# A nanobody against an ATP-binding cassette domain

## The starting interface

The starting design was a 126-residue nanobody set against an ATP-binding cassette domain-containing protein from Flavobacteriales.

Target: MLEIKNLQVEFRNQKVLNGVDLSLKQGSIIGILGKNGAGKTTLFDTLYQNNSFSGNINWQGKSLKRSLVSYLETENYFYPYITGQEYLSYFSGQNESDVKEVTEKFHLPLEKYVQYYSSGMKKKLALIGMLMLDKPVNILDEPFNGVDFEGVHILYDIIKQLKSENKVVIISSHIIETLFHTCDKIAVLKNGRIEKIYEKEEFNGLNTLKF

Starting nanobody: QVQLVESGGGLVQAGGSLRLSCAASGNISRAVGYGWYRQTPGSQRELVATILFRSRRKAGNTNYVDSVKGRFTISGDNAKNTVYLQMSSLKPEDTAVYYCNLHVPKPGSTSFDSYWGQGTQVTVSS

Predicted structure:
């Protein structure tokens, strides 16, 4: 169980998160929906432990540690002249044989330089790296951005696999249909607070909101 | 906190040589490797050379842009946390501010942190 209680984050005397409350069981997928500036990135950075905060972030009754979190950022910068295989070696410490099975689903050319990958191929590579981290709490910031139709389908499968492994998955997306397909719940973040949490049966009500 | 300090720039005549150094300090034990970049006024920084610390490639762990191949050599001294750019056969078009760059994996993230030095001026007179 991931529990967020009265989470507050302030920068230069302005509260960006102003009392966020959220509880997530293992095997849950939640979407975070909100306008730009609503605090989504600050929430994710804070769960990843990049920010000072007040309130509580607990995993299994104890303070959440960064070592329990994987974080797929919106933009993934790749070192020049790094191969896909070399990139993945920094996430698991595992040899090439372990990576080979995972990459067969995505058909990635791991021996080629990542700088020559398409944007969709780069996202797929980063997602493999996240899976190899094998963390109980997974944060996906705009994971569908820049991904083609085939890649979106593969990403759905990855997210469902994380759920089947009893992991927590927290997703943002500006493409609401991707949240409908992947999430068990959608939380609307507004003015630094969770305004409402929509259950799957209530998702149609989100079509009338302007984001 | 990672800090990078470049040195070794200066004025040199065309055909001459310079050796740039970049000393790294801070939490760098997980670093991927170094890059040298250069920038002229009004342009974006451009890559010059890279070196990867943990490359398993048979072709080696360095790469160069075509314009400097055969003239520039990147090397590292891991004991001193320092990377070098040996520049030879310098041309007036090599005149630029040269920046050292280092990447460190963010623990638990799919992205790397990128760190830059303040730069060192290289001026090649004709």
């Amino acid at each position: 169980m991931l529990e967020i209680k009265n989470l507050q984050v302030e920068f230069r005397n302005q509260k960006v998160l102003n009392g966020v409350d959220l509880s997530l069981k293992q095997g849950s997928i939640i979407g975070i929906l909100g306008k730009n500036g609503a605090g989504k990135t600050t929430l994710f950075d804070t769960l990843y432990q990049n920010n000072s905060f007040s309130g509580n972030i607990n995993w299994q009754g104890k303070s959440l540690k960064r070592s329990l979190v994987s974080y797929l950022e919106t933009e993934n910068y790749f070192y020049p002249y790094i191969t896909g295989q070399e990139y993945l070696s920094y996430f698991s410490g595992q040899n090439e044989s372990d990576v080979k099975e995972v990459t067969e689903k995505f058909h990635l050319p791991l021996e080629k330089y990542v700088q020559y990958y398409s944007s969709g191929m780069k996202k797929k590579l980063a997602l493999i790296g996240m899976l190899m981290l094998d963390k109980p709490v997974n944060i996906l910031d705009e994971p569908f951005n820049g991904v083609d139709f085939e890649g979106v389908h593969i990403l759905y499968d990855i997210i469902k696999q994380l759920k089947s492994e009893n992991k927590v998955v927290i997703i943002s997306s500006h493409i609401i249909e991707t949240l409908f397909h992947t999430c068990d719940k959608i939380a609307v973040l507004k003015n630094g607070r969770i305004e409402k949490i929509y259950e799957k049966e209530e998702f149609n009500g989100l079509n009338t909101l302007k984001f | 906190q990672v800090q990078l300090v470049e040195s070794g720039g200066g004025l040199v005549q065309a055909g001459g040589s310079l050796r740039l150094s970049c000393a790294a300090s801070g939490n760098i034990s997980r670093a991927v490797g170094y890059g040298w970049y250069r920038q002229t006024p009004g342009s974006q920084r451009e890559l010059v050379a890279t070196i990867l610390f943990r490359s398993r490639r048979k072709a080696g762990n360095t790469n160069y842009v075509d314009s400097v191949k055969g003239r520039f050599t990147i090397s590292g001294d891991n004991a001193k946390n320092t990377v070098y750019l040996q520049m030879s056969s310098l041309k007036p078009e090599d005149t630029a501010v040269y920046y050292c760059n280092l990447h460190v994996p963010k623990p638990g993230s799919t992205s790397f942190d990128s760190y830059w030095g303040q730069g060192t001026q290289v001026t090649v007179s004709s």

Residues were numbered sequentially along each chain, not by an antibody scheme. The binder's CDR1 and CDR2 gathered around the target's Tyr79 and Glu86, while CDR3 paired with its strand at Tyr71 and reached its helices at Tyr87 and Met130. All structures and binding outcomes were computed, and none was measured. Each trial substituted binder residues in the parent sequence, the best design up to that point.

## Contacts across the three loops

The first trial, Val32→Tyr, replaced a CDR1 residue that packed on target Tyr79 and Tyr90. After this substitution, the binder was predicted to lose affinity relative to the parent sequence. The tyrosine left Tyr79 and only grazed Tyr90, suggesting that the ring fitted poorly where a small, branched side chain had sat.

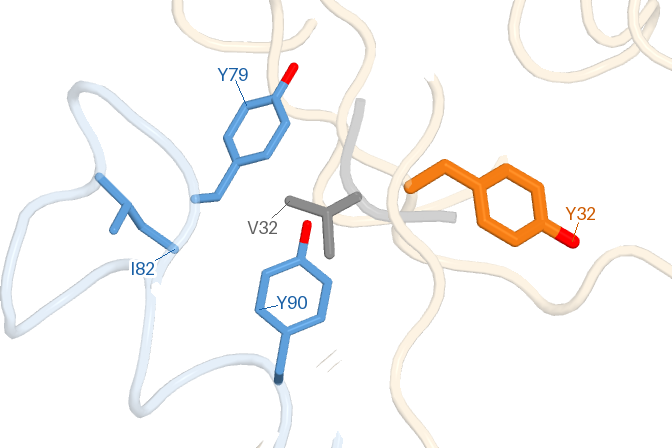
Val32→Tyr near target Tyr79, Ile82 and Tyr90, with the old side chain gray, the new one orange and target residues blue. Dashes in these pictures mark polar contacts in a single prediction; the text counts only contacts that most of the models share.

In Gly35→Ser + Arg57→Lys + Ser109→Leu, the glycine had scarcely met target Tyr79, the arginine had bonded to target Tyr81, Glu86 and Tyr113, and the serine to target Tyr71 and Glu73. Set against the parent sequence, the variant's modelled binding was inferior. Lys57 kept the Glu86 salt bridge but not the Tyr113 hydrogen bond, Leu109 offered only packing, and binder Thr110 lost its backbone pairing with Tyr71. Any of these losses could have contributed.

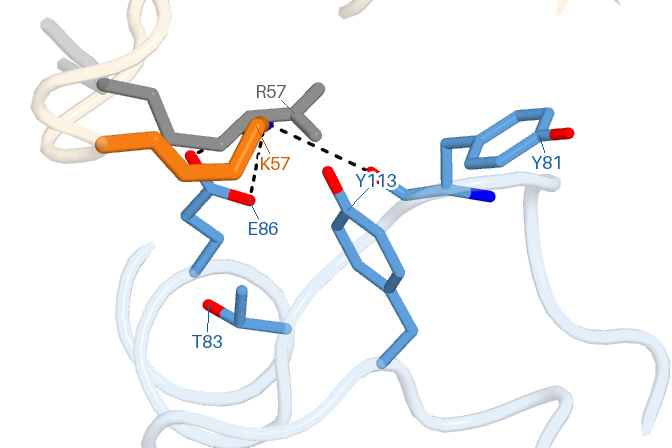
Arg57→Lys with target Tyr81, Thr83, Glu86 and Tyr113.

Tyr34→Phe + His103→Leu + Gly108→Met altered a residue whose backbone bonded to target Tyr79, another that packed on target Tyr77 and Tyr79, and a glycine paired with target Tyr71. The variant was expected to bind far less avidly than the parent sequence. Those contacts all survived, while Met108 pressed against target Ser67 and Lys135. Crowding there was plausible, although the substitutions were not separated.

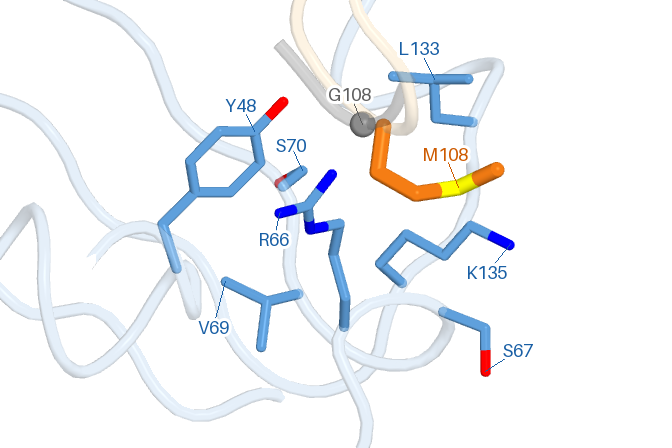
Gly108→Met among target Arg66, Ser67, Leu133 and Lys135.

Val32→Phe + Thr50→Val + Ser109→Ile changed two residues resting on target Tyr79, along with the serine bonded to target Tyr71 and Glu73. The predicted direction of binding was downward. Phe32 added target Ile82 to its contacts and Val50 shifted to target Tyr81. Like leucine, Ile109 could not hydrogen-bond to Glu73 through its side chain, and binder Thr110 again came unpaired, possibly outweighing the added packing.

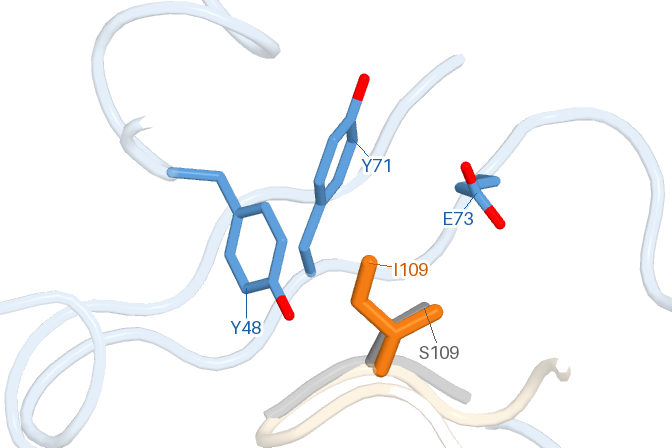
Ser109→Ile with target Tyr48, Tyr71 and Glu73.

## CDR3 along the target's strand and helices

Next came Lys106→Arg + Pro107→Glu + Ser111→Asn. The lysine had formed a salt bridge with target Glu73, the proline's backbone had bonded to target Tyr48, and the serine had lain loosely beside the target loop from Glu73 to Tyr77. A gain in affinity was predicted, and the variant became the parent sequence. Arg106 and Glu107 kept the old bonds and added packing on target Tyr48 and Ser67, respectively. Asn111 hydrogen-bonded to Glu73 and the backbone of target Glu75 and Tyr77. Its amide seemed well suited to this polar loop, though the gain belonged to the set.

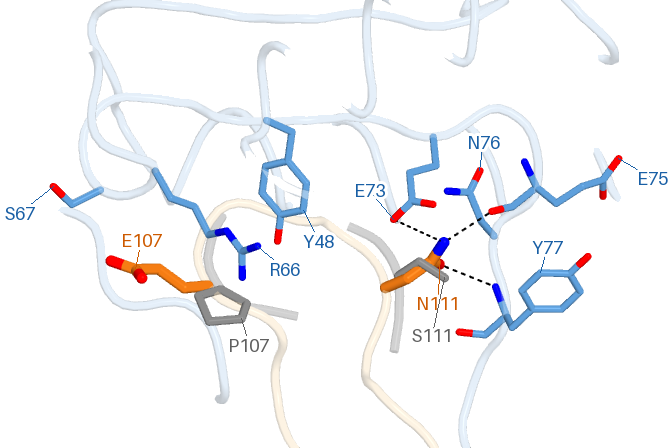
Ser111→Asn and Pro107→Glu with target Tyr48, Ser67, Glu73, Glu75 and Tyr77.

Thr110→Arg replaced a residue that bonded to target Tyr71, Asn76 and Tyr87 and packed on target Leu72, Ala126 and Met130. Its computed binding was far inferior to that of the parent sequence. The arginine reached target Phe91 and Gly129 but gave up Tyr71, Leu72, Asn76 and Met130. This largely nonpolar pocket probably could not accommodate a long, charged side chain without disturbing the strand pairing.

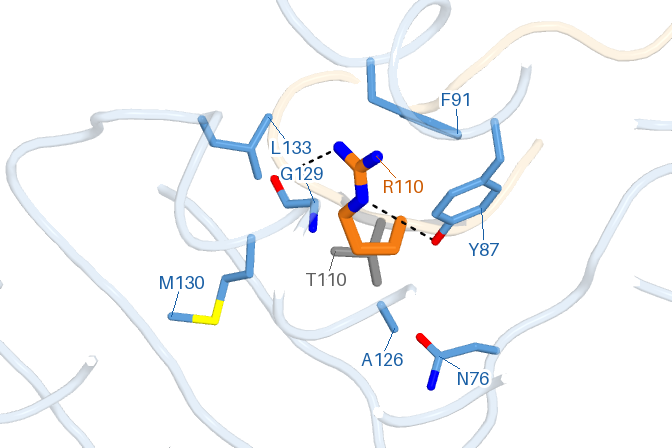
Thr110→Arg among target Tyr87, Phe91, Ala126 and Met130.

Gly108→Ala + Ser109→Ala + Asn111→Ile altered the glycine paired with target Tyr71 and two residues hydrogen-bonded to target Glu73. This variant was expected to bind much less avidly than the parent sequence. Both Ala108 and binder Thr110 lost their Tyr71 pairing, and the Glu73 bonds vanished, including the salt bridge from binder Arg106. The loop appeared to have lost its polar anchors together.

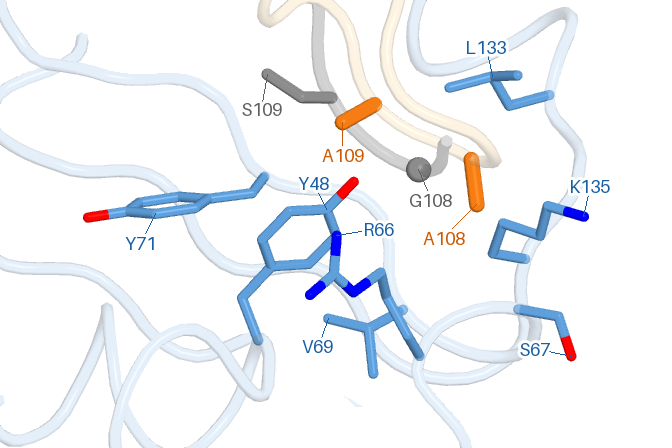
Gly108→Ala and Ser109→Ala near target Tyr48, Ser67, Tyr71 and Lys135.

Arg106→Tyr exchanged a side chain that packed on target Tyr48 and formed a salt bridge with target Glu73. Predicted binding moved downward. The tyrosine retained Tyr48 and hydrogen-bonded to target Arg66, but this apparently did not compensate for removing the positive charge near Glu73.

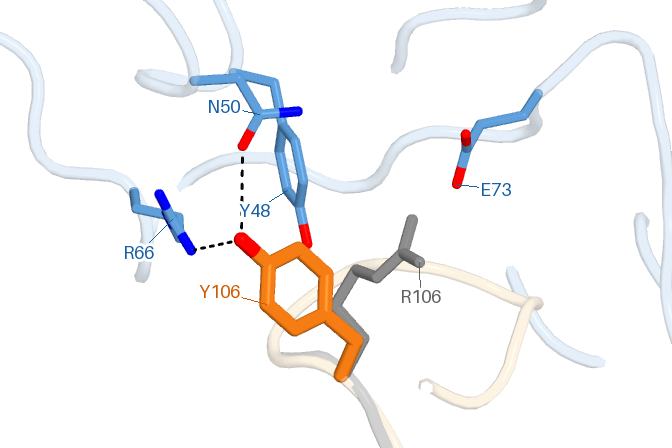
Arg106→Tyr with target Tyr48, Asn50, Arg66 and Glu73.

Phe112→Ile replaced a ring lying against target Tyr87, Tyr90 and Phe91. The model indicated a loss of affinity relative to the parent sequence. Isoleucine packed on target Tyr79 instead, and was probably too short to reach the aromatic cluster.

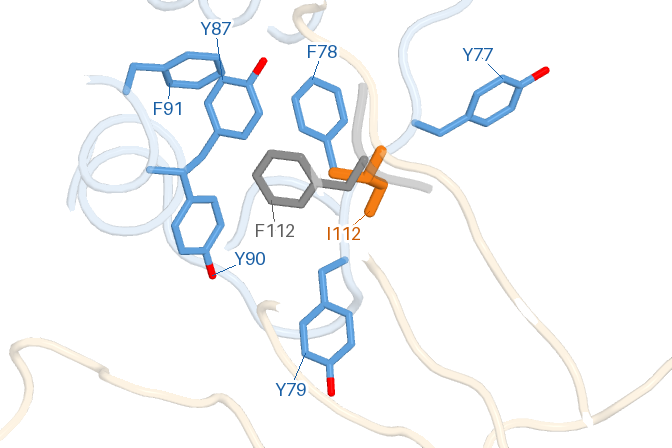
Phe112→Ile with target Tyr79, Tyr87, Tyr90 and Phe91.

## CDR2 and the middle of CDR3

In Thr50→Pro + Glu107→Arg + Ser109→Gly, the threonine had packed on target Tyr79, the glutamate had touched target Tyr48 and Ser67, and the serine had bonded to target Glu73. Compared with the parent sequence, modelled binding was poorer. Pro50 kept Tyr79, but Arg107 left Ser67 and Gly109 lost Glu73. A positive charge near target Arg66 and a more flexible loop were both possible causes.

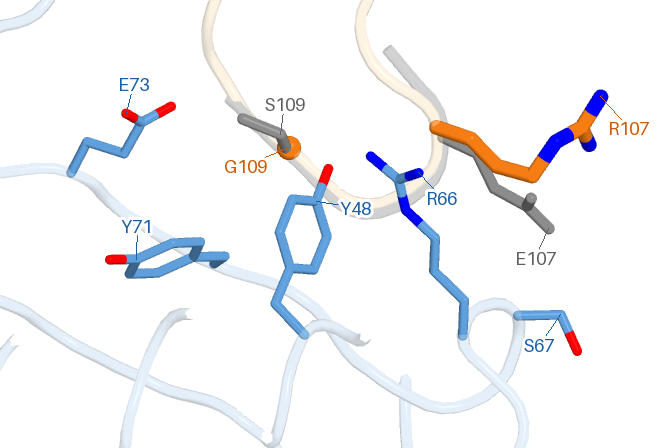
Ser109→Gly and Glu107→Arg with target Tyr48, Arg66, Ser67 and Glu73.

Ile51→Leu changed a CDR2 residue in only marginal contact with target Tyr79. The variant was expected to bind less avidly than the parent sequence. Leucine was equally peripheral, and although binder Phe112 lost target Phe91, the contacts offered no clear explanation.

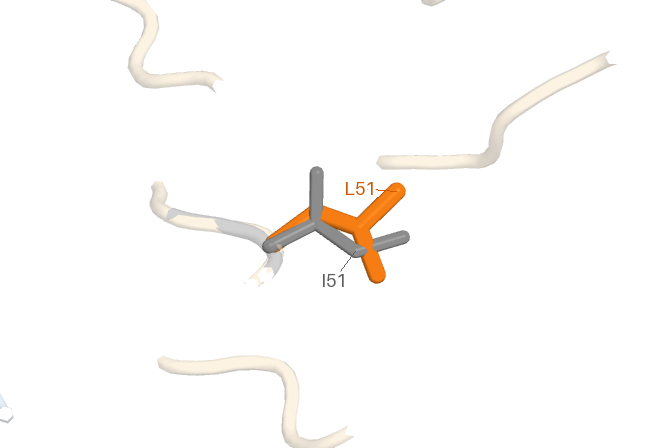
Ile51→Leu, with no target residue close enough to be drawn.

Ser109→Lys replaced the serine that packed on target Tyr48 and hydrogen-bonded to target Glu73. The predicted direction was upward, and this variant became the parent sequence. Lysine packed on target Tyr48 and Tyr71, as leucine and isoleucine had, but also formed a salt bridge with Glu73, which likely made the difference. Binder Arg106 turned from Glu73 to target Asn50, approaching the like-charged target Arg66, while binder Glu107 gained a salt bridge with target Lys135.

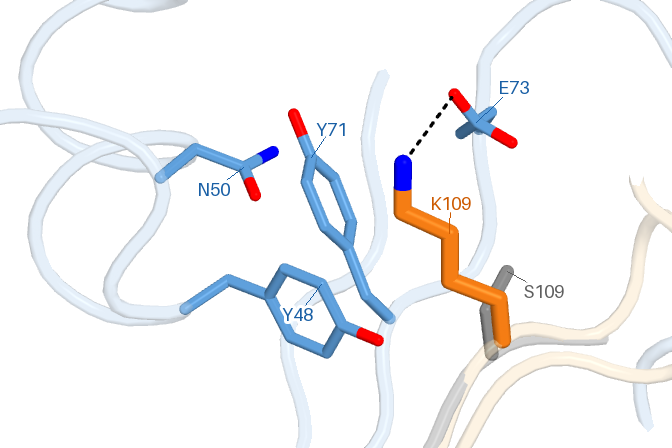
Ser109→Lys with target Tyr48, Asn50, Tyr71 and Glu73.

## The aromatic patch and strand edge

His103→Trp + Phe112→Pro + Asp113→Tyr changed the histidine on target Tyr79, the phenylalanine in the target's aromatic cluster and an aspartate with no steady contact. Affinity was predicted to remain on a par with the parent sequence, which was retained. Pro112 abandoned the cluster and binder Tyr113 found no stable partner. Trp103, however, spread across target Tyr77, Phe78 and Tyr79, perhaps offsetting the lost ring.

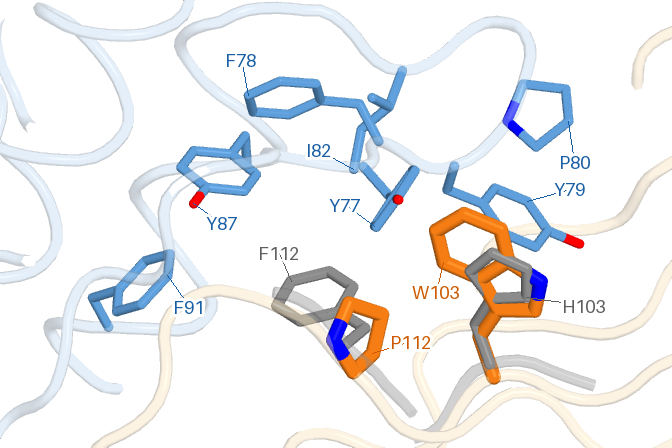
His103→Trp and Phe112→Pro with target Tyr77, Phe78, Tyr79, Tyr87 and Phe91.

Gly108→Met was then made alone, at the glycine paired with target Tyr71. Its computed binding was far inferior to that of the parent sequence. The pairing persisted, but methionine pushed against target Arg66, Ser67 and Lys135, and binder Glu107 lost Ser67. Together with the earlier methionine and alanine variants, this suggested that the site left little room for a side chain or needed a backbone shape favored by glycine.

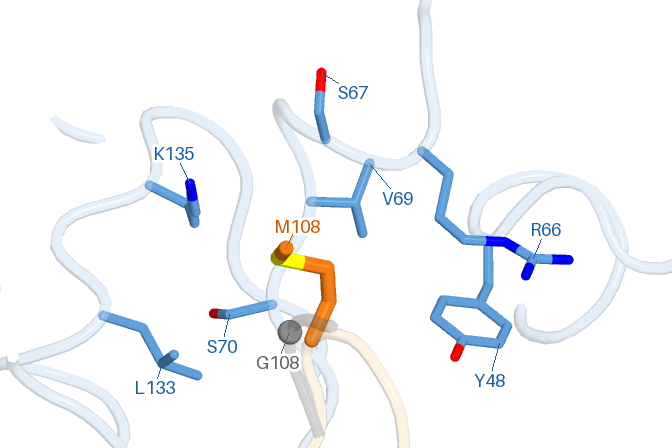
Gly108→Met beside target Arg66, Ser67, Leu133 and Lys135.

Val32→Ile lengthened the side chain packed on target Tyr79 and Tyr90. The variant was expected to bind about as well as the parent sequence, and was not carried forward. Isoleucine kept both contacts, so an extra methyl group seemed to be tolerated without benefit.

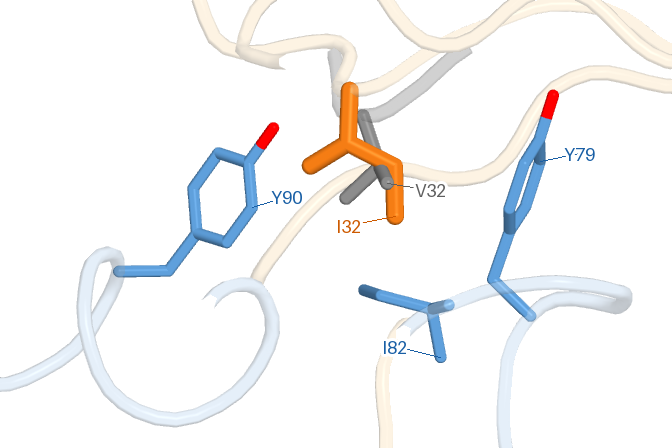
Val32→Ile with target Tyr79, Ile82 and Tyr90.

## What the target favored

The best design overall carried Lys106→Arg + Pro107→Glu + Ser109→Lys + Ser111→Asn, all in CDR3. It was predicted to bind better than the starting design, with a confidently modelled interface.

Final nanobody: QVQLVESGGGLVQAGGSLRLSCAASGNISRAVGYGWYRQTPGSQRELVATILFRSRRKAGNTNYVDSVKGRFTISGDNAKNTVYLQMSSLKPEDTAVYYCNLHVPREGKTNFDSYWGQGTQVTVSS

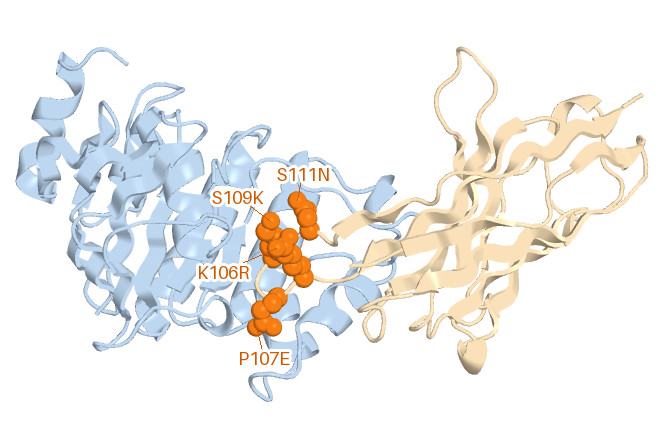
The final complex, with the target pale blue, the binder pale orange and the side chains that differ from the start as orange spheres.

The predictions favored a CDR3 held against target Tyr71 by binder Gly108 and Thr110, with glycine leaving room and threonine fitting the nonpolar pocket. Around this core they favored polar side chains: Lys109 and Asn111 at target Glu73, Glu107 near target Lys135, and arginine over tyrosine at binder position 106. The target's aromatic patch was best met by valine or isoleucine at binder position 32 and phenylalanine at 112, whose loss was tolerated only in a combination that included Trp103. In CDR2, the best design kept Ile51 and the salt bridge from Arg57 to target Glu86.

Above all, the predictions argued against adding a side chain at binder position 108 or placing arginine at 110. They also disfavored aromatic rings at 32 and nonpolar replacements facing target Glu73, although much of that evidence came from combined substitutions.